# Nanobody variants against a DUF5615 protein

The surface this nanobody covers combines the faces of two helices with the edge of a β-strand. It belongs to a DUF5615 domain-containing protein from Nitrospirota, and it mixes hydrophobic side chains with many positive charges.

Target sequence: MRLYLDEHVPVSVAPALAAHGVDCLTTLQAHNLGLSDEDQLAFAAENGRAFVTFNRKDFISLARQWQDQGRSHAGLILSRELPVPELLRRFRRFLQRHQSDDLTNQVLWLTQ

Starting nanobody: DVQLVESGGGLVNPGGSLRLSCAASGRTSSIYLMGWFRQAPGKEREFVVAIIGKLIMKDAVSLEGRFTISRDNAKNTVYLQINSLRPEDTAVYYCASVVEGAAVAADEPSDYDYWGQGTLVTVSS

Co-folded model of the target and the binder:
């Protein structure tokens, strides 16, 4: 699974997920700090990466807009801001469920 | 004003299926988002799935693809198809709506403007 992590996702998440075989790219690593929400999602889509963010409201609106335009993304993974241990626990369960899945145009929540 | 009425709940055997309905009435043209939540005894209300237009937004993990939302615009009704029912799916299922195009976090109950009364699903053991 290939992910693109929003700048507000704690920096320790990427290496922790990489230990489980997840290809993580952060906005910092991609030199994409300061891009608009749409440009961030476009970058993720062009690179075949599901985008991970806590900014649920703005990205739900953007996903709806893209769907109306017939524009595709590689998956949108939404979460509340959580302590790192809880966030990683939810990601571990998410990966057990979705590791092999095609997330194209899906909008998914990290839940308990 | 929007009114939501759920139906289709009941007692089912494990492995069975149910289709829940949520009929909207009133100012239905103002509805931006329709969502399904559930609340098991002693637990907090849990997000299941939501829909805006054709966009489906769903729980990533706990529902294991067994829950499918669909919409009949002519009837102003959304449906929740629940397959392969398990005892842990026992809960009151609520339909909820957001009006007027507000930016919402679909999984946040406090962002929803209108709620139905709920329909009880009981999966026997």
């Amino acid at each position: 699974m290939r992910l693109y992590l929003d700048e507000h996702v704690p920096v320790s998440v990427a290496p922790a997920l990489a230990a489980h075989g997840v290809d993580c790219l952060t906005t910092l690593q991609a030199h994409n700090l300061g891009l608009s929400d749409e440009d961030q999602l476009a970058f993720a889509a062009e690179n075949g990466r599901a985008f991970v963010t806590f900014n649920r409201k703005d990205f739900i609106s953007l996903a709806r807009q893209w769907q109306d335009q017939g524009r595709s993304h590689a998956g949108l993974i939404l979460s509340r801001e959580l302590p790192v241990p809880e966030l990683l626990r939810r990601f571990r369960r998410f990966l057990q469920r979705h590791q092999s899945d095609d997330l194209t145009n899906q909008v998914l929540w990290l839940t308990q | 004003d929007v009114q939501l009425v759920e139906s289709g709940g009941g007692l089912v055997n494990p492995g069975g299926s149910l289709r829940l309905s949520c009929a909207a009435s009133g100012r239905t043209s103002s509805i931006y988002l329709m969502g399904w939540f559930r609340q098991a005894p002693g637990k907090e209300r849990e997000f299941v799935v939501a829909i805006i237009g054709k966009l489906i937004m769903k729980d990533a993990v706990s529902l294991e693809g067994r829950f499918t939302i669909s919409r009949d615009n002519a009837k102003n009704t959304v449906y929740l198809q629940i397959n392969s029912l398990r005892p842990e799916d026992t809960a009151v299922y609520y339909c909820a709506s957001v009006v007027e195009g507000a930016a919402v976090a679909a999984d946040e109950p406090s962002d929803y403007d209108y709620w139905g009364q709920g329909t009880l699903v009981t999966v026997s053991s």

All structures and outcomes here come from computation, and none has been measured in the laboratory. Residues are numbered sequentially along each chain, not by an antibody scheme. Every change is in the binder, and each variant is compared with the parent, the best design so far.

At the start, the binder's CDR2 pairs with the target strand at V107 and W109 and lies against the helix carrying target I60, R64 and Q67. CDR3 meets target R56, K57, R80 and W109.

## The strand edge and the loops around it

Q: What does D59→L do in CDR2?

A: Predicted affinity decreases. Aspartate hydrogen-bonds to target T111 and packs against it, while leucine keeps only the packing. A bulkier, nonpolar side chain may fit poorly beside this threonine.

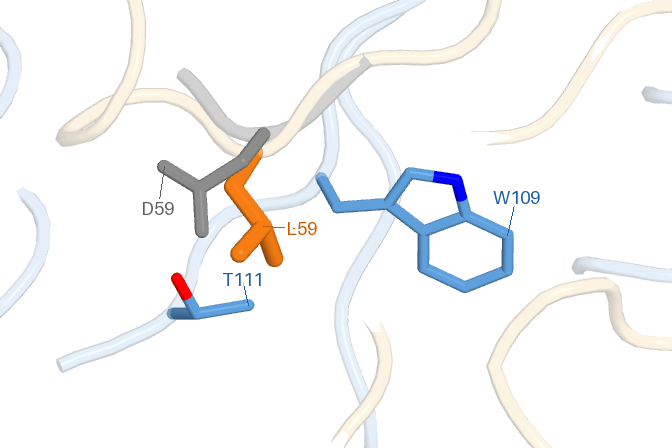
D59→L beside target W109 and T111, with the old side chain gray, the new one orange and target residues blue. These views use one predicted model apiece and draw its polar contacts as dashes; the text goes by what most predictions agree on, which may be fewer bonds.

Q: How does Y32→Q + L55→H fare?

A: Predicted binding is much weaker. In the parent, CDR1's Y32 rests on target R64, and CDR2's L55 lies against target A63, R64 and Q67. The variant cannot be placed reliably on the target. Both replacements are more polar and may spoil this packing, but their effects cannot be separated.

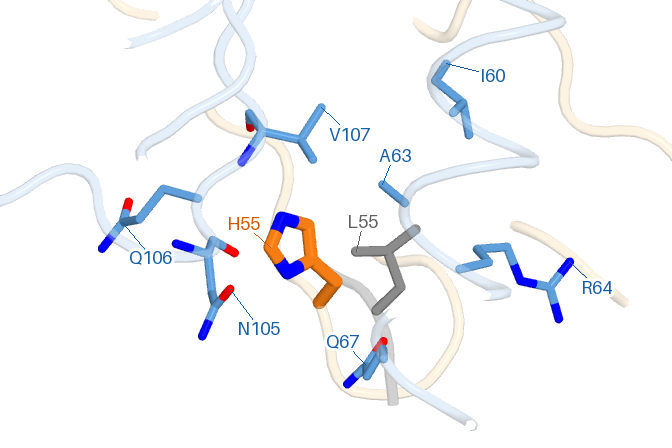
L55→H near target I60, A63, R64, Q67 and V107.

Q: What follows from A106→R + D111→G in CDR3?

A: Predicted affinity falls sharply. A106 packs against target W109 and D111 forms a salt bridge with target K57, whereas the variant yields no trustworthy binding geometry. Adding a positive charge and removing a negative one plausibly suits this basic surface badly, though either change could be responsible.

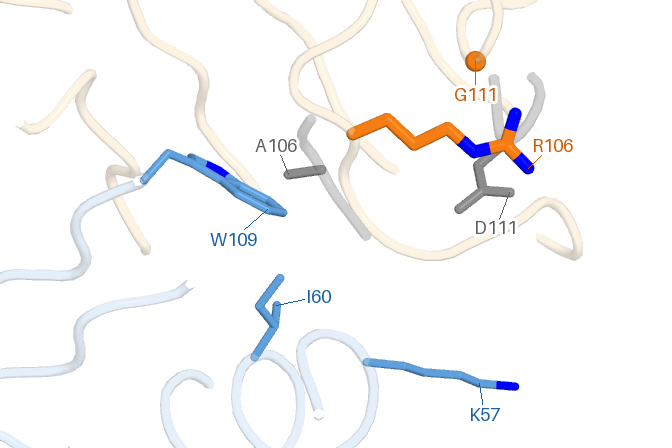
A106→R + D111→G near target K57, I60 and W109.

Q: Does K58→M in CDR2 matter?

A: Predicted affinity is about the same, so the parent stays. Methionine gives up the hydrogen bond to target Q106, the packing on target L108 and the backbone pairing with target V107. It still pairs with the backbone of target W109, which suggests that the lysine side chain contributes little.

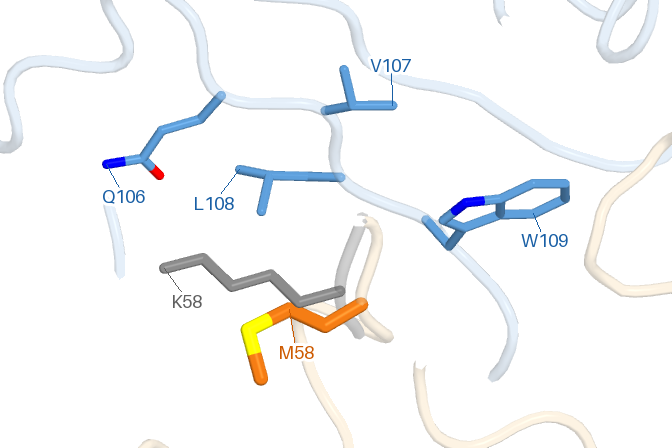
K58→M along target Q106, V107, L108 and W109.

## CDR3 and the middle of CDR2

Q: What is the effect of G101→D in CDR3?

A: The predicted effect is positive, and this variant becomes the parent. Neither residue touches the target consistently, and some contacts disappear, including the salt bridge from binder D111 to target K57. The contacts do not explain the gain. General attraction to a basic surface or a less flexible loop could contribute.

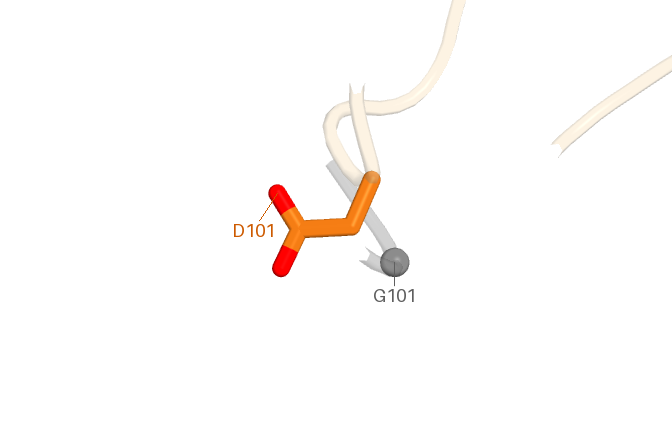
G101→D, with no target residue close enough to be drawn.

Q: How does D59→E compare with the parent?

A: Predicted affinity is lower. Glutamate keeps the charge and the hydrogen bond to target T111, and it also packs there, while binder V61 loses touch with target R97. Since leucine also does worse, the position seems to need aspartate's particular size and geometry, beyond a hydrogen bond alone.

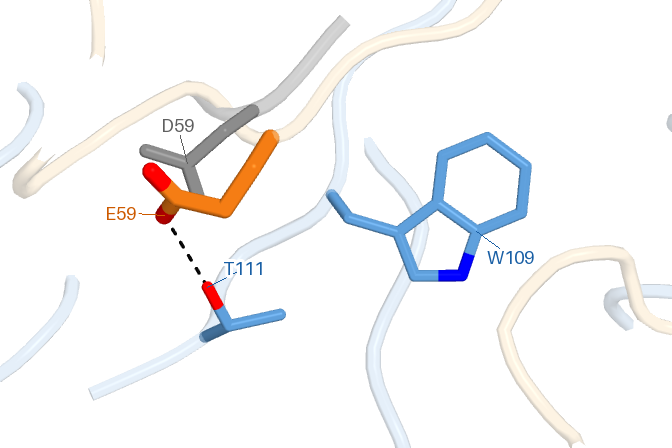
D59→E beside target W109 and T111.

Q: What happens with M57→I in CDR2?

A: Predicted affinity rises, and I57 is carried forward. In the parent, methionine packs on target I60 and V107. Isoleucine keeps both and also reaches target W109, and binder D111 gains a salt bridge to target R80. A stiffer, β-branched side chain probably fits this hydrophobic patch between helix and strand more snugly.

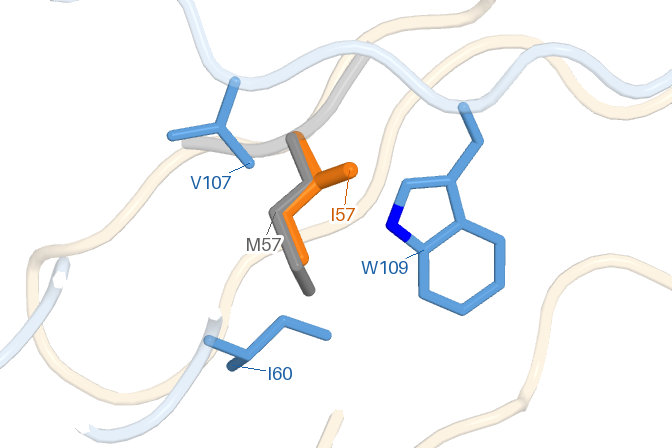
M57→I among target I60, V107 and W109.

Q: What does A103→P do in CDR3?

A: The predicted effect is strongly negative. Alanine has no stable contact in this parent, and proline packs on target K57. Binder D111 switches its salt bridge from target R80 to K57, binder E108 leaves R80, and binder I57 leaves target W109. Proline restricts the backbone and may, in this sequence, hold the loop in a less useful position.

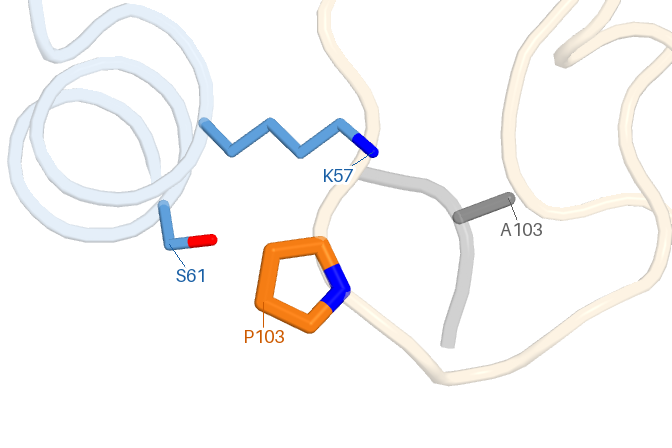
A103→P near target K57 and S61, with the old binder laid onto the new pose.

Q: And K58→F?

A: Predicted binding is essentially unchanged, and the parent is kept. Phenylalanine loses the hydrogen bond to target Q106 but preserves backbone pairing with target V107 and W109. Lysine, methionine and phenylalanine perform alike, so this position appears to work through its main chain.

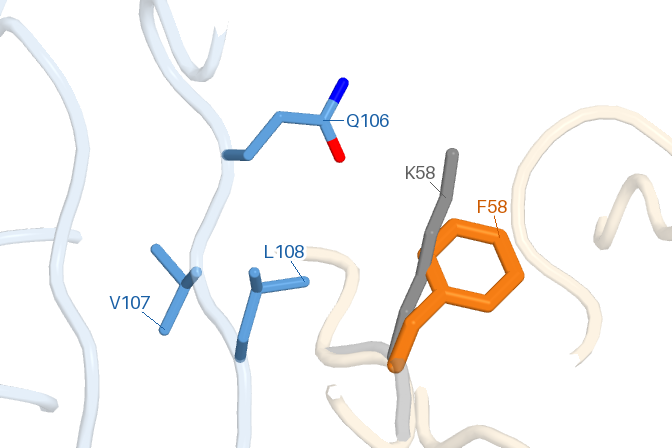
K58→F beside target Q106, V107 and L108.

## The helix face and the basic patch

Q: What comes of L55→I + I57→M?

A: Predicted affinity decreases greatly, and the binder shifts on the target. I55 touches target A63, Q67 and V107, but lacks leucine's packing on target R64 and its backbone hydrogen bond to Q67. M57 loses target W109. Restoring methionine undoes an earlier gain, so the loss cannot be assigned to position 55 alone.

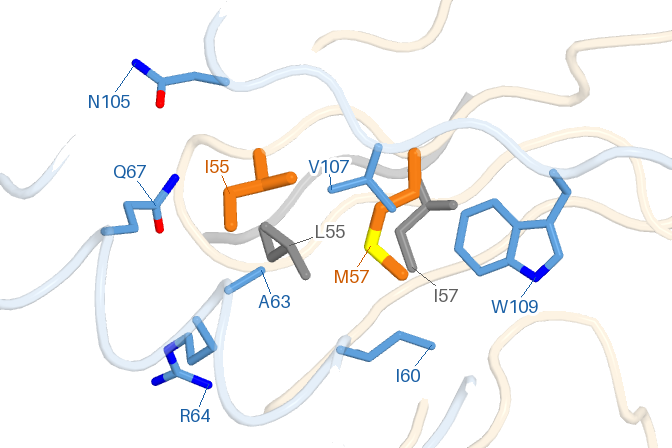
L55→I + I57→M near target I60, A63, R64, Q67, V107 and W109.

Q: How does I52→F + I57→L in CDR2 turn out?

A: Predicted binding is far weaker. F52 adds target I60 to the contact that isoleucine makes with target R64, while L57 loses target I60 and W109 and holds only V107. The ring may crowd its neighbor, or leucine may simply fit badly. This variant cannot distinguish the two.

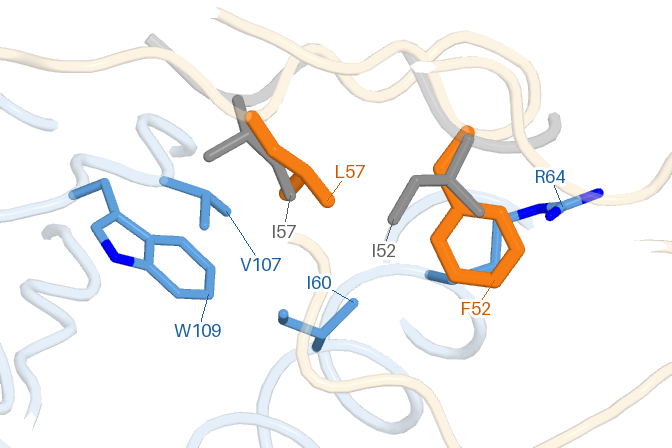
I52→F + I57→L near target I60, R64, V107 and W109.

Q: What is the result of D107→R in CDR3?

A: Predicted affinity falls steeply. Aspartate forms salt bridges with target R56 and R80 and packs on target W109. Arginine retains only the packing, and binder E108 and D111 also lose R80. Placing a positive charge beside these target arginines probably causes repulsion.

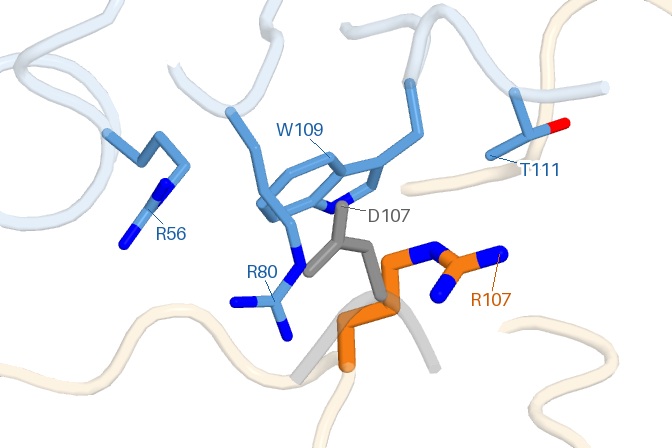
D107→R near target R56, R80, W109 and T111.

Q: What about I56→R in CDR2?

A: Predicted affinity is much lower. Old and new side chains alike only graze target V107, so the contacts offer no explanation. Isoleucine may support the shape of CDR2, or the added positive charge may be unwelcome.

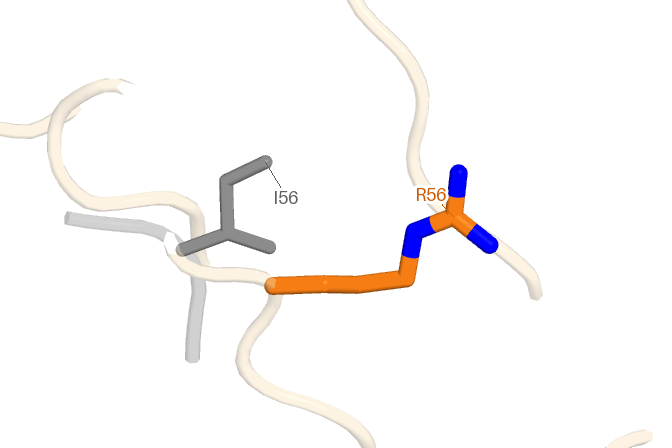
I56→R, with no target residue near enough to be shown.

Q: How does K54→N in CDR2 perform?

A: The predicted effect is neutral, and the change is not kept. Both residues hydrogen-bond to target Q67 through the backbone, which presumably leaves the side chain some freedom.

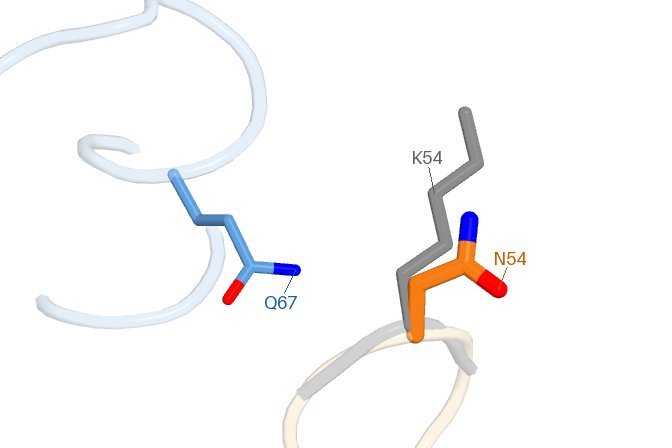
K54→N beside target Q67.

Q: What does I57→L do alone?

A: Predicted affinity decreases markedly. Leucine touches target V107 and W109 but loses target I60. The two side chains are isomers, so shape is the likely cause: branching close to the backbone seems to suit this site. This change is also enough to account for the earlier loss with I52→F, whose own effect remains unknown.

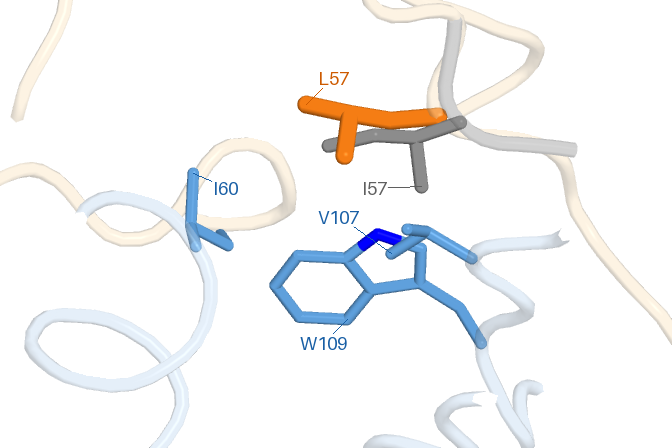
I57→L among target I60, V107 and W109.

Q: What happens with G53→I in CDR2?

A: The predicted effect is large and negative. Glycine only brushes target R64, and with isoleucine no dependable complex emerges. There may be no room for a side chain, or the loop may need backbone angles that glycine adopts most easily.

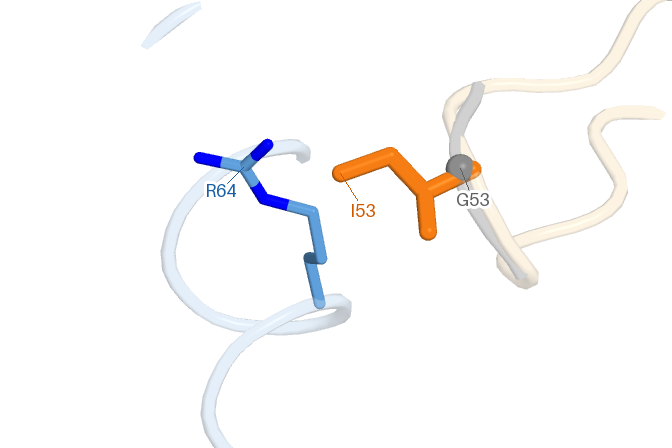
G53→I beside target R64.

## CDR3 around target W109

Q: How does D107→L fare?

A: Predicted affinity holds roughly steady, so aspartate stays. Leucine loses the salt bridges to target R56 and R80, but packs on target W109 and adds a backbone hydrogen bond to it. Those salt bridges therefore look replaceable, and the loss with arginine more likely reflects its own charge or length.

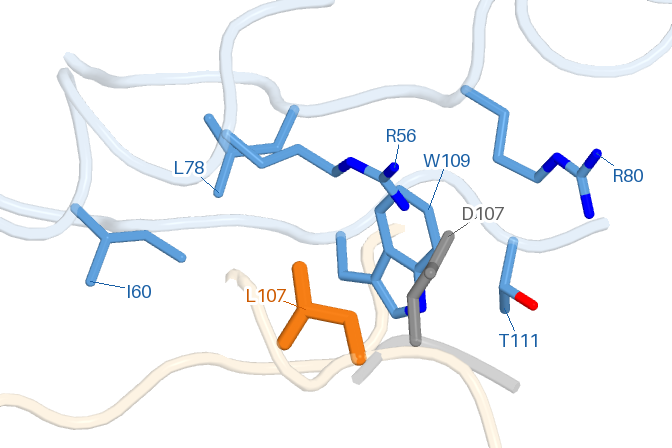
D107→L near target R56, R80, W109 and T111.

Q: What is the outcome of A103→P + A106→L?

A: Predicted affinity increases, making this the new parent. P103 gains a backbone hydrogen bond to target R56, and L106 offers target W109 a larger hydrophobic surface than alanine does. Binder D101 now forms a salt bridge with target K57, while binder I57 leaves W109 and binder E108 and D111 leave target R80.

Proline alone does far worse on the same parent, so adding leucine reverses the outcome, perhaps by reseating the loop. Leucine is untested alone, so whether it needs the proline is unknown.

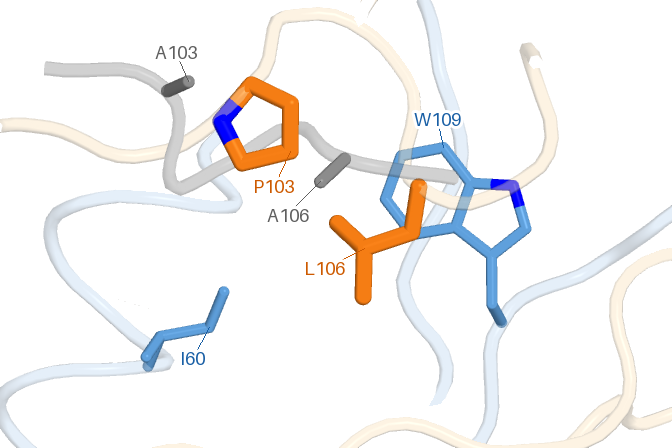
A103→P + A106→L near target I60 and W109.

Q: What does D101→F + L106→E do?

A: Predicted binding is substantially weaker. F101 loses both the salt bridge and the packing with target K57. E106 still touches target W109, but sets a charge against its ring, and binder P103 loses its hydrogen bond to target R56. Either change could be the cause.

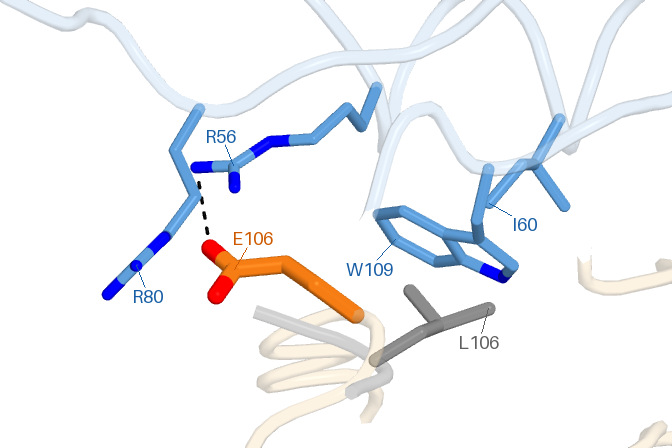
L106→E near target R56, I60, R80 and W109.

## The whole interface

The best design carries M57→I + G101→D + A103→P + A106→L. Its predicted affinity is much higher than that of the start, and its interface is modelled with confidence.

Final nanobody: DVQLVESGGGLVNPGGSLRLSCAASGRTSSIYLMGWFRQAPGKEREFVVAIIGKLIIKDAVSLEGRFTISRDNAKNTVYLQINSLRPEDTAVYYCASVVEDAPVALDEPSDYDYWGQGTLVTVSS

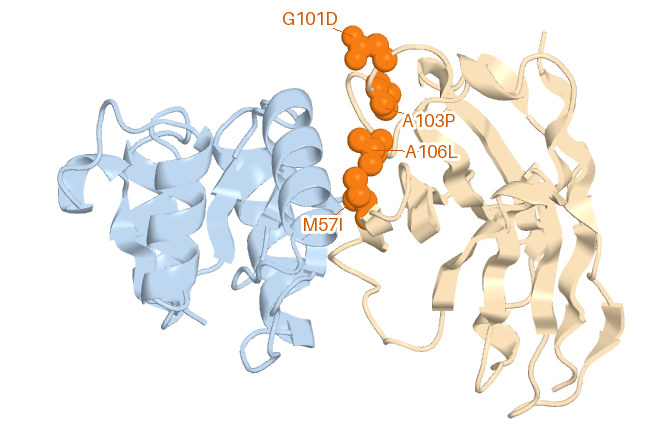
The final complex, with the target pale blue, the binder pale orange and side chains that differ from the start as orange spheres.

The predictions favor a closely fitted CDR2. Binder I57, set against target I60 and V107, does better than methionine or leucine. Binder L55 covers the neighboring helix, although it is only ever changed in combination. Positions 54 and 58 bond through their backbones and tolerate the replacements tried, while position 59 prefers aspartate beside target T111. Framework residues A60, V61, L63 and E64 extend the interface onto the target helix carrying F94, R97 and H98, but remain untested.

In CDR3, the predictions favor aspartate at 101, which ends up paired with target K57, and leucine at 106 against target W109, together with proline at 103. Position 107 also packs on W109 and accepts aspartate or leucine, and in the final design its salt bridge is to target R90.

The changes to avoid are bulk at binder position 53, longer or nonpolar replacements at 59, and proline at 103 while 106 is still alanine. Added positive charge also looks unfavorable, since every variant that introduces an arginine has much weaker predicted binding to this basic surface.